User: The target is a GRAM domain-containing protein from Macrococcus.

Target sequence: MDYTGQSIAANYIQGFEGVGGKLHFSEDGMEFRPHSINIQKPTPFIPYKEIKTISKRNTLGLVPNGILVTTINNDEHKFVVYKRQNIIAFLQQKQH

Starting antibody Fv, numbered sequentially along each chain: VH: QVQLVQSGAELKKPGSSVKVSCKASGYTSTDFAFNWVKQAPGQGLEWIGRIDTEKGEAHYNQDFKDKATLTVDKSTNTAYMELSSLRSEDTAVYYCARQEGLFLLDWGQGTLVTVSS VL: DIQMTQSPSTLSASVGDRVTITCKASENIFFFLSWYQQKPGKAPKLLIYGASILQTGVPSRFSGSGSGTDFTLTISSLQPDDFATYYCGQTAGTPYTFGQGTKVEVK

Backbone model:
Amino acid sequence: MDYTGQSIAANYIQGFEGVGGKLHFSEDGMEFRPHSINIQKPTPFIPYKEIKTISKRNTLGLVPNGILVTTINNDEHKFVVYKRQNIIAFLQQKQH
Amino acid sequence: QVQLVQSGAELKKPGSSVKVSCKASGYTSTDFAFNWVKQAPGQGLEWIGRIDTEKGEAHYNQDFKDKATLTVDKSTNTAYMELSSLRSEDTAVYYCARQEGLFLLDWGQGTLVTVSS
Amino acid sequence: DIQMTQSPSTLSASVGDRVTITCKASENIFFFLSWYQQKPGKAPKLLIYGASILQTGVPSRFSGSGSGTDFTLTISSLQPDDFATYYCGQTAGTPYTFGQGTKVEVK
Repeated sequence: MDYTGQSIAANYIQGFEGVGGKLHFSEDGMEFRPHSINIQKPTPFIPYKEIKTISKRNTLGLVPNGILVTTINNDEHKFVVYKRQNIIAFLQQKQH
Repeated sequence: QVQLVQSGAELKKPGSSVKVSCKASGYTSTDFAFNWVKQAPGQGLEWIGRIDTEKGEAHYNQDFKDKATLTVDKSTNTAYMELSSLRSEDTAVYYCARQEGLFLLDWGQGTLVTVSS
Repeated sequence: DIQMTQSPSTLSASVGDRVTITCKASENIFFFLSWYQQKPGKAPKLLIYGASILQTGVPSRFSGSGSGTDFTLTISSLQPDDFATYYCGQTAGTPYTFGQGTKVEVK
């Protein structure tokens, strides 16, 4: 499924906190937009060309449907989304 | 096998303070948080706060920010909760719980704090 | 704050019964819902985390379902060891909050 131009519900995981919001997919990358404006929390934008790895994250203490996106700079971005496999497949296609 | 062992029961007078300990053993990593939960007699569970073991950063339920102080000694994997200015409504069992990711996985046996004149 | 509403508050059941307990969150908590069992004088014991993931050592007669705001704990065939109070708890946002509890008692 092509998610370009769409936004999906997502939770962005930072340490022991989850931040609710939406993950928006543009032509060039994906952006997490929190529901509440939290000036102290970054709104990460991840260009597809900077994605190094995309993996499932089912380790003890994480919910189902976790994904880990690692960038070429070794930054890690952890998301919880519905329909995880569809999102992983879309991002894998965009890495090229 | 993960274990959380708390300090023993306390009998305190109003206006005093108490410090409860929670020692974690059986872990291979310090990447977890201690949480504290209050259960007053015959009541449900109320979250007090969390402390990150590695960073020592505490986050509090607003209802407890002037009551509880959380600290951690990561060299011994021991968390502490100090309750100040004790009143009769502070009488409860206090639990510590280990958080990994976003879930409370292991719970200590609880510490009864009784506040009476 | 996220309010967690459990129902029923008390449930009378017999050994062998199918028991269903529900928990409703006041806002979307995705899968950040856990179920705990507590017996008198004892600490809460984690049964299920992530709405549906069974903790190691918990009998398979326990199951959890749901996501978002509506969650269910099911005991497929109640055993004598299962008479206890059950709590749901959310860790999607601080303060972490719990349902009021469901006491499952012998009929």

All structures and effects discussed here come from computational predictions of the interface, not from measurements.

What does heavy-chain Gly101→Asp + Leu102→Met do in the first trial?

Advisor: Predicted affinity increases. In CDR-H3, Gly101 hardly reaches the target, whereas Asp forms a salt bridge with target Arg57, hydrogen-bonds to the Leu60 backbone and lies against Thr59 and Leu60. Met102 keeps leucine's contacts with target Phe16 and Glu17 and adds Ile13 and Thr59. Charge pairing and a longer, flexible side chain may both help, though their shares cannot be separated. Both enter the parent sequence.

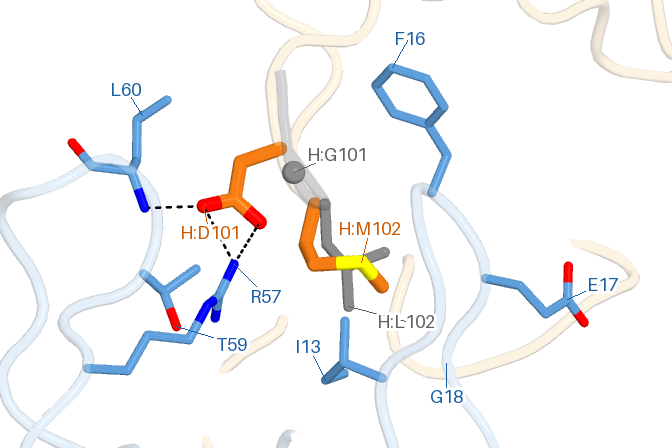
Heavy-chain Gly101→Asp + Leu102→Met near target Ile13, Phe16, Glu17, Arg57, Thr59 and Leu60, with old side chains gray, new ones orange and target residues blue. Here and below, any dashes link polar atoms that lie close in one sampled model; some don't hold up in repeat predictions, and the text doesn't count them.

User: What about heavy-chain Phe32→Tyr?

Advisor: The modelled interface is essentially unchanged. Either ring only grazes target Phe16 from CDR-H1, and the added hydroxyl finds no target partner. The parent sequence keeps Phe.

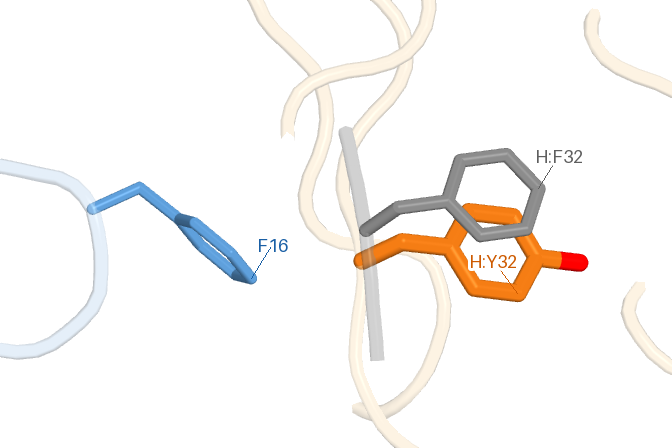
Heavy-chain Phe32→Tyr with target Phe16.

User: And light-chain Thr94→Asn?

Advisor: This replacement is predicted to boost binding, and it is carried forward. Both CDR-L3 residues hydrogen-bond to target Glu17, but Asn also rests against it, suggesting that the amide fits the carboxylate more closely. The gain comes despite heavy-chain Arg50 losing its hydrogen bond to the target's Phe16 backbone.

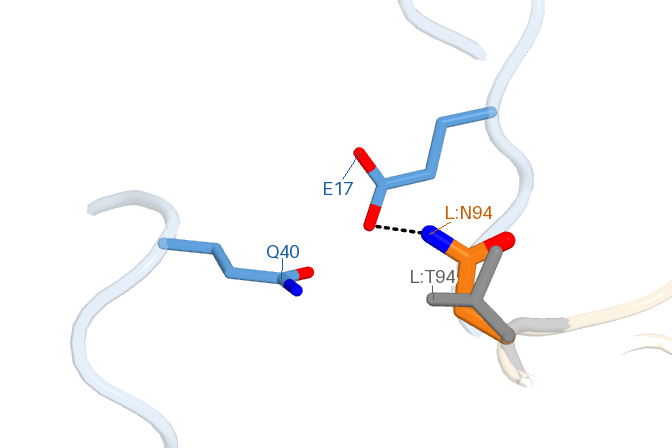
Light-chain Thr94→Asn with target Glu17 and Gln40.

User: How does light-chain Phe32→Leu fare?

Advisor: Predicted affinity falls sharply. The CDR-L1 ring sits against target Asn11, Ile13 and Val80, and with Leu the complex cannot be modelled reliably. Lost ring contact may matter in this sequence, but the cause is uncertain. Phe stays.

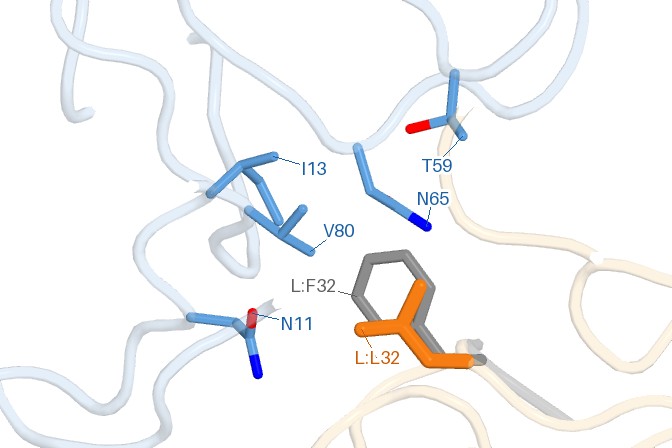
Light-chain Phe32→Leu with target Asn11, Ile13 and Val80.

User: What happens with heavy-chain Asp31→Asn + light-chain Phe31→Asn?

Advisor: The modelled interface improves greatly, and both join the parent sequence. Light-chain Phe31 lies against target Val63 and Asn65; its replacement hydrogen-bonds to Asn65, amide to amide, while light-chain Tyr49 picks up Val63. Heavy-chain position 31 loses a charge but only skims target Phe16 either way. The new hydrogen bond is a plausible explanation, although neither replacement is tested alone.

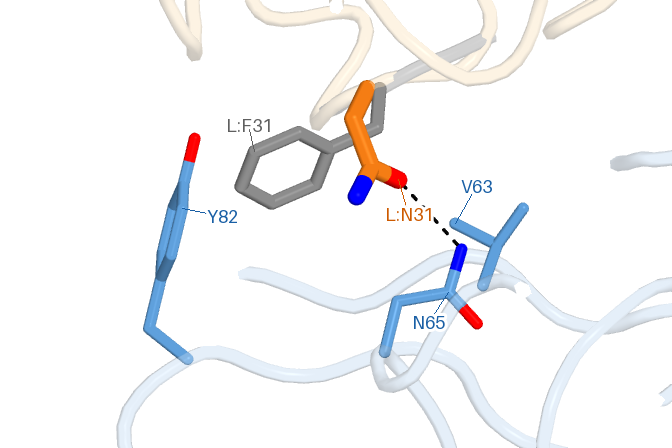
Light-chain Phe31→Asn with target Val63, Asn65 and Tyr82.

User: Next is heavy-chain Glu57→Tyr + light-chain Tyr49→His.

Advisor: Predicted affinity holds about level. Heavy-chain position 57 has no lasting target contact with either residue. Light-chain Tyr49, in the framework, touches target Leu60 and Val63, while the smaller His reaches only Leu60, at no evident net cost. Neither is kept.

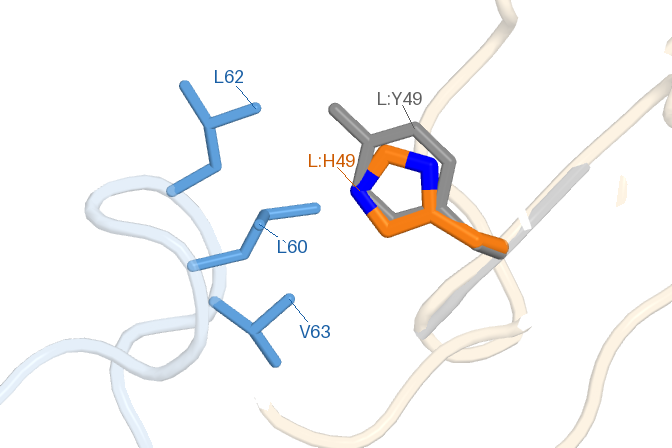
Light-chain Tyr49→His with target Leu60, Leu62 and Val63.

User: What about heavy-chain Ala33→Asp + light-chain Ala92→Ile?

Advisor: Predicted affinity decreases steeply, so both alanines remain. Asp33 puts a charge against the nonpolar ring of target Phe16, and heavy-chain Arg50 and Asp52 lose touch with that ring. In CDR-L3, Ile92 contacts target Asn11 but lacks the backbone hydrogen bond that Ala92 makes to it. Either disturbance could be responsible.

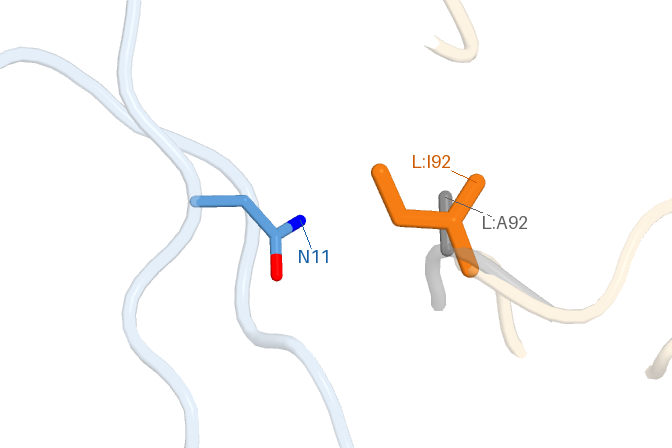
Light-chain Ala92→Ile with target Asn11.

User: And heavy-chain Asp52→Leu + light-chain Tyr49→His?

Advisor: The pair is predicted to diminish binding. Leu52 in CDR-H2 meets target Phe16 just as Asp does, His49 again misses target Val63, and light-chain Asn94 no longer rests against target Glu17. Since His49 is tolerated in the earlier pairing, suspicion leans toward Leu52, without proof. The parent sequence stands.

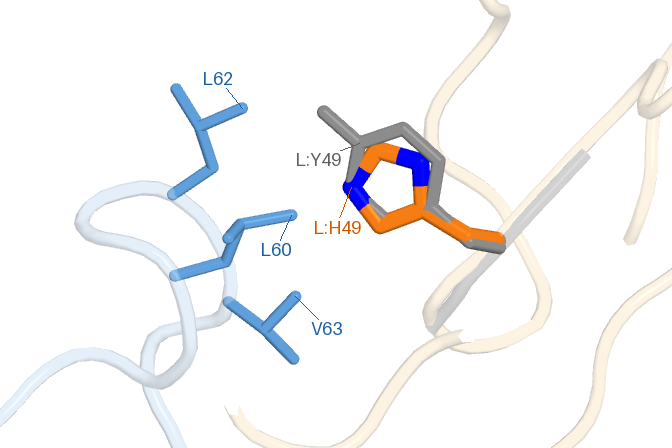
Light-chain Tyr49→His with target Leu60, Leu62 and Val63.

User: What does heavy-chain Met102→Arg + light-chain Phe32→Leu give?

Advisor: There is little change in predicted affinity, and neither is adopted. Arg102 keeps target Ile13 and Thr59, trading Phe16 and Glu17 for a hydrogen bond to Asn11. Leu32 retains target Asn11 but loses Val80. Arginine might compensate, or the updated parent sequence might tolerate Leu; evidently the light-chain ring is not always required.

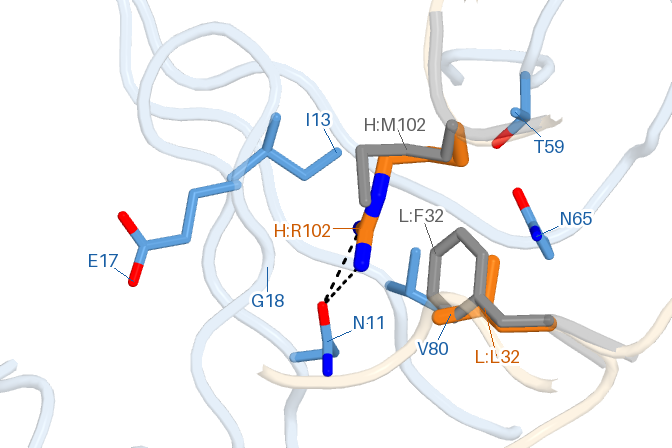
Heavy-chain Met102→Arg + light-chain Phe32→Leu with target Asn11, Ile13, Glu17, Thr59 and Val80.

User: How about heavy-chain Asp52→Phe + light-chain Tyr49→Ile + light-chain Gly93→Leu?

Advisor: The modelled interface deteriorates badly. Phe52 touches target Phe16, but heavy-chain Ala33 and Arg50 lose it, perhaps crowded out by the added ring. Ile49 keeps target Val63 and drops Leu60, while Leu93 reaches target Val19, where glycine only brushes Gly18. No single replacement can be blamed, and all are discarded.

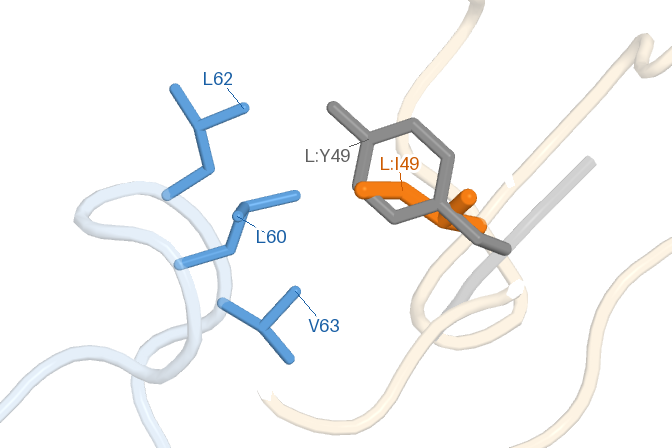
Light-chain Tyr49→Ile with target Leu60, Leu62 and Val63.

User: What about heavy-chain Phe103→Trp alone?

Advisor: Predicted affinity falls a long way, so Phe stays. Both CDR-H3 rings contact target Thr59, Leu60 and Val63, so these contacts do not explain the drop. The larger indole may shift the fit: heavy-chain Arg50 gains a salt bridge to target Glu17, while light-chain Asn94 fits less closely against it.

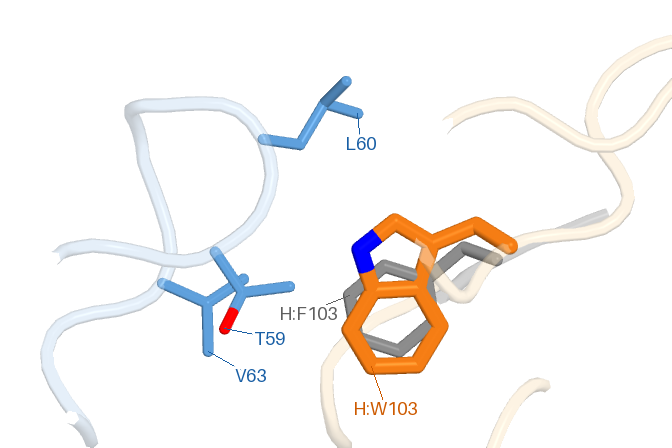
Heavy-chain Phe103→Trp with target Thr59, Leu60 and Val63.

User: And heavy-chain Arg50→Tyr + light-chain Phe32→Leu + light-chain Tyr96→Ile?

Advisor: Predicted affinity rises, and all three enter the parent sequence. Tyr50 in CDR-H2 keeps arginine's contact with target Phe16 and also touches and hydrogen-bonds to Glu17. Leu32 again holds target Asn11 without Val80, and Ile96 gives up tyrosine's hydrogen bond to the target's Phe16 backbone. Only Tyr50 adds contacts, but that does not establish it as the cause.

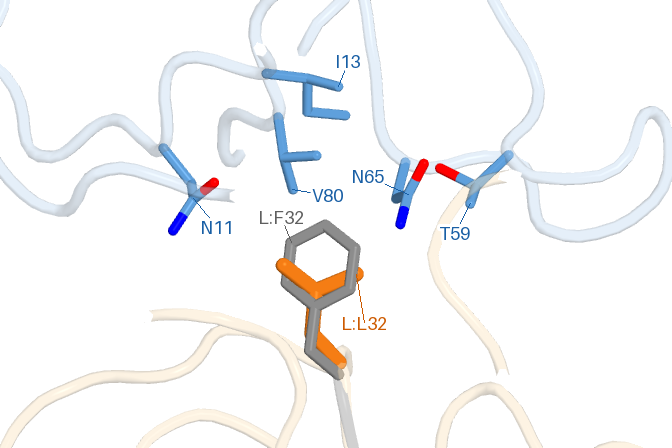
Light-chain Phe32→Leu with target Asn11, Ile13 and Val80.

User: What comes of heavy-chain Met102→Val + light-chain Leu32→Gln + light-chain Gly93→Ser?

Advisor: Together they are predicted to diminish binding severely, and none is retained. Val102 keeps target Ile13 but loses Glu17 and Thr59, and heavy-chain Glu100 and Asp101 let go of target Leu60. Gln32 hydrogen-bonds to target Asn11, while Ser93, like glycine, scarcely meets target Gly18. Short, branched valine may unsettle CDR-H3, though it is not tested alone.

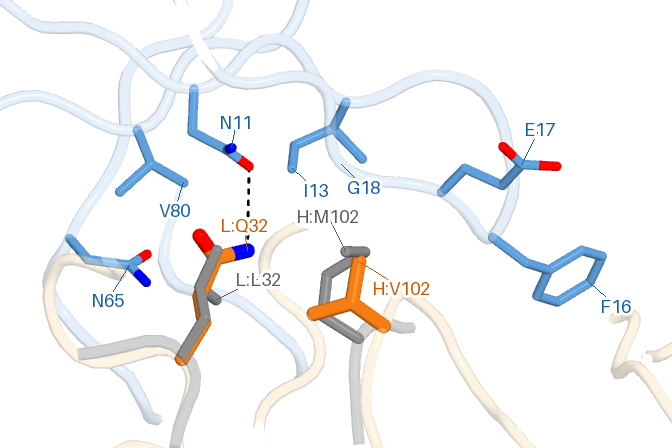
Heavy-chain Met102→Val + light-chain Leu32→Gln with target Asn11, Ile13 and Glu17.

User: What if heavy-chain Tyr50→Arg restores the original residue?

Advisor: Predicted affinity stays about the same. Arg keeps target Phe16 but loses the hydrogen bond and contact with Glu17. Those therefore seem dispensable, pointing to the light-chain Leu32 and Ile96 combination for the earlier gain. The parent sequence keeps Tyr.

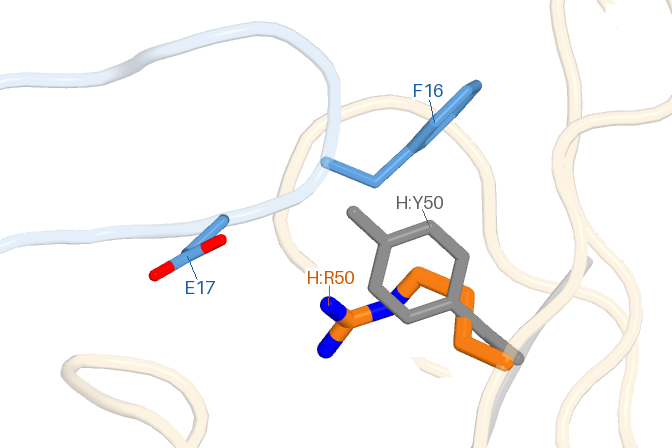
Heavy-chain Tyr50→Arg with target Phe16 and Glu17.

User: Does heavy-chain Phe32→Tyr behave differently in this parent sequence?

Advisor: No, the modelled interface is again largely unaffected. Both rings remain at the fringe of target Phe16, and Phe is retained.

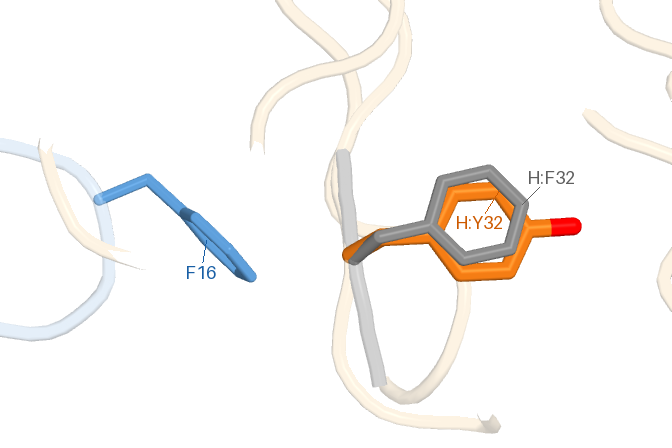
Heavy-chain Phe32→Tyr beside target Phe16.

User: Which design is best overall, and what does this target want?

Advisor: The best carries heavy-chain Asn31, Tyr50, Asp101 and Met102, with light-chain Asn31, Leu32, Asn94 and Ile96. Its interface is confidently modelled, and its predicted affinity is far above the start.

Final sequence: VH: QVQLVQSGAELKKPGSSVKVSCKASGYTSTNFAFNWVKQAPGQGLEWIGYIDTEKGEAHYNQDFKDKATLTVDKSTNTAYMELSSLRSEDTAVYYCARQEDMFLLDWGQGTLVTVSS VL: DIQMTQSPSTLSASVGDRVTITCKASENIFNLLSWYQQKPGKAPKLLIYGASILQTGVPSRFSGSGSGTDFTLTISSLQPDDFATYYCGQTAGNPITFGQGTKVEVK

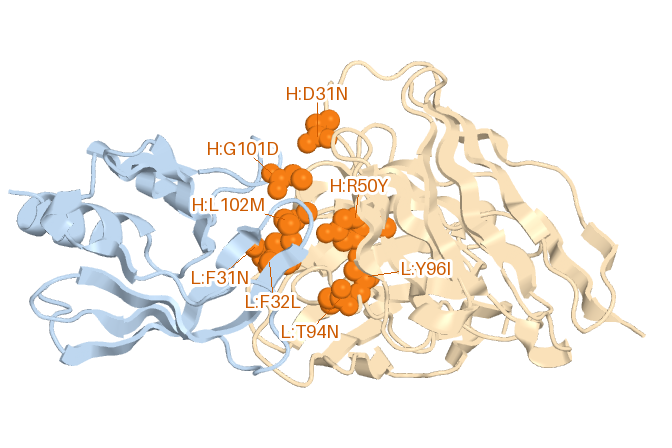
The whole final complex, with the target pale blue, the binder pale orange and side chains that differ from the start as orange spheres.

The predictions favor surrounding target Phe16 with heavy-chain Ala33, Asp52, Gln99 and either Tyr or Arg at 50. Along the target's Arg57 to Val63 stretch, they favor heavy-chain Asp101 for the salt bridge, a long, flexible side chain at 102 and Phe at 103.

On the light chain, they favor amides at 31 and 94, facing target Asn65 and Glu17, and small Ala92 with its backbone bond to target Asn11. Light-chain Phe30, never varied, covers target Ala9 to Asn11 and Val80 to Tyr82, while the value of light-chain Leu32 depends on the surrounding sequence.

The clearest thing to avoid is Trp at heavy-chain 103. With less certainty, since they come in combinations, the predictions also disfavor a charge at heavy-chain 33, bulky hydrophobic residues at heavy-chain 52 or light-chain 92, and a short side chain at heavy-chain 102.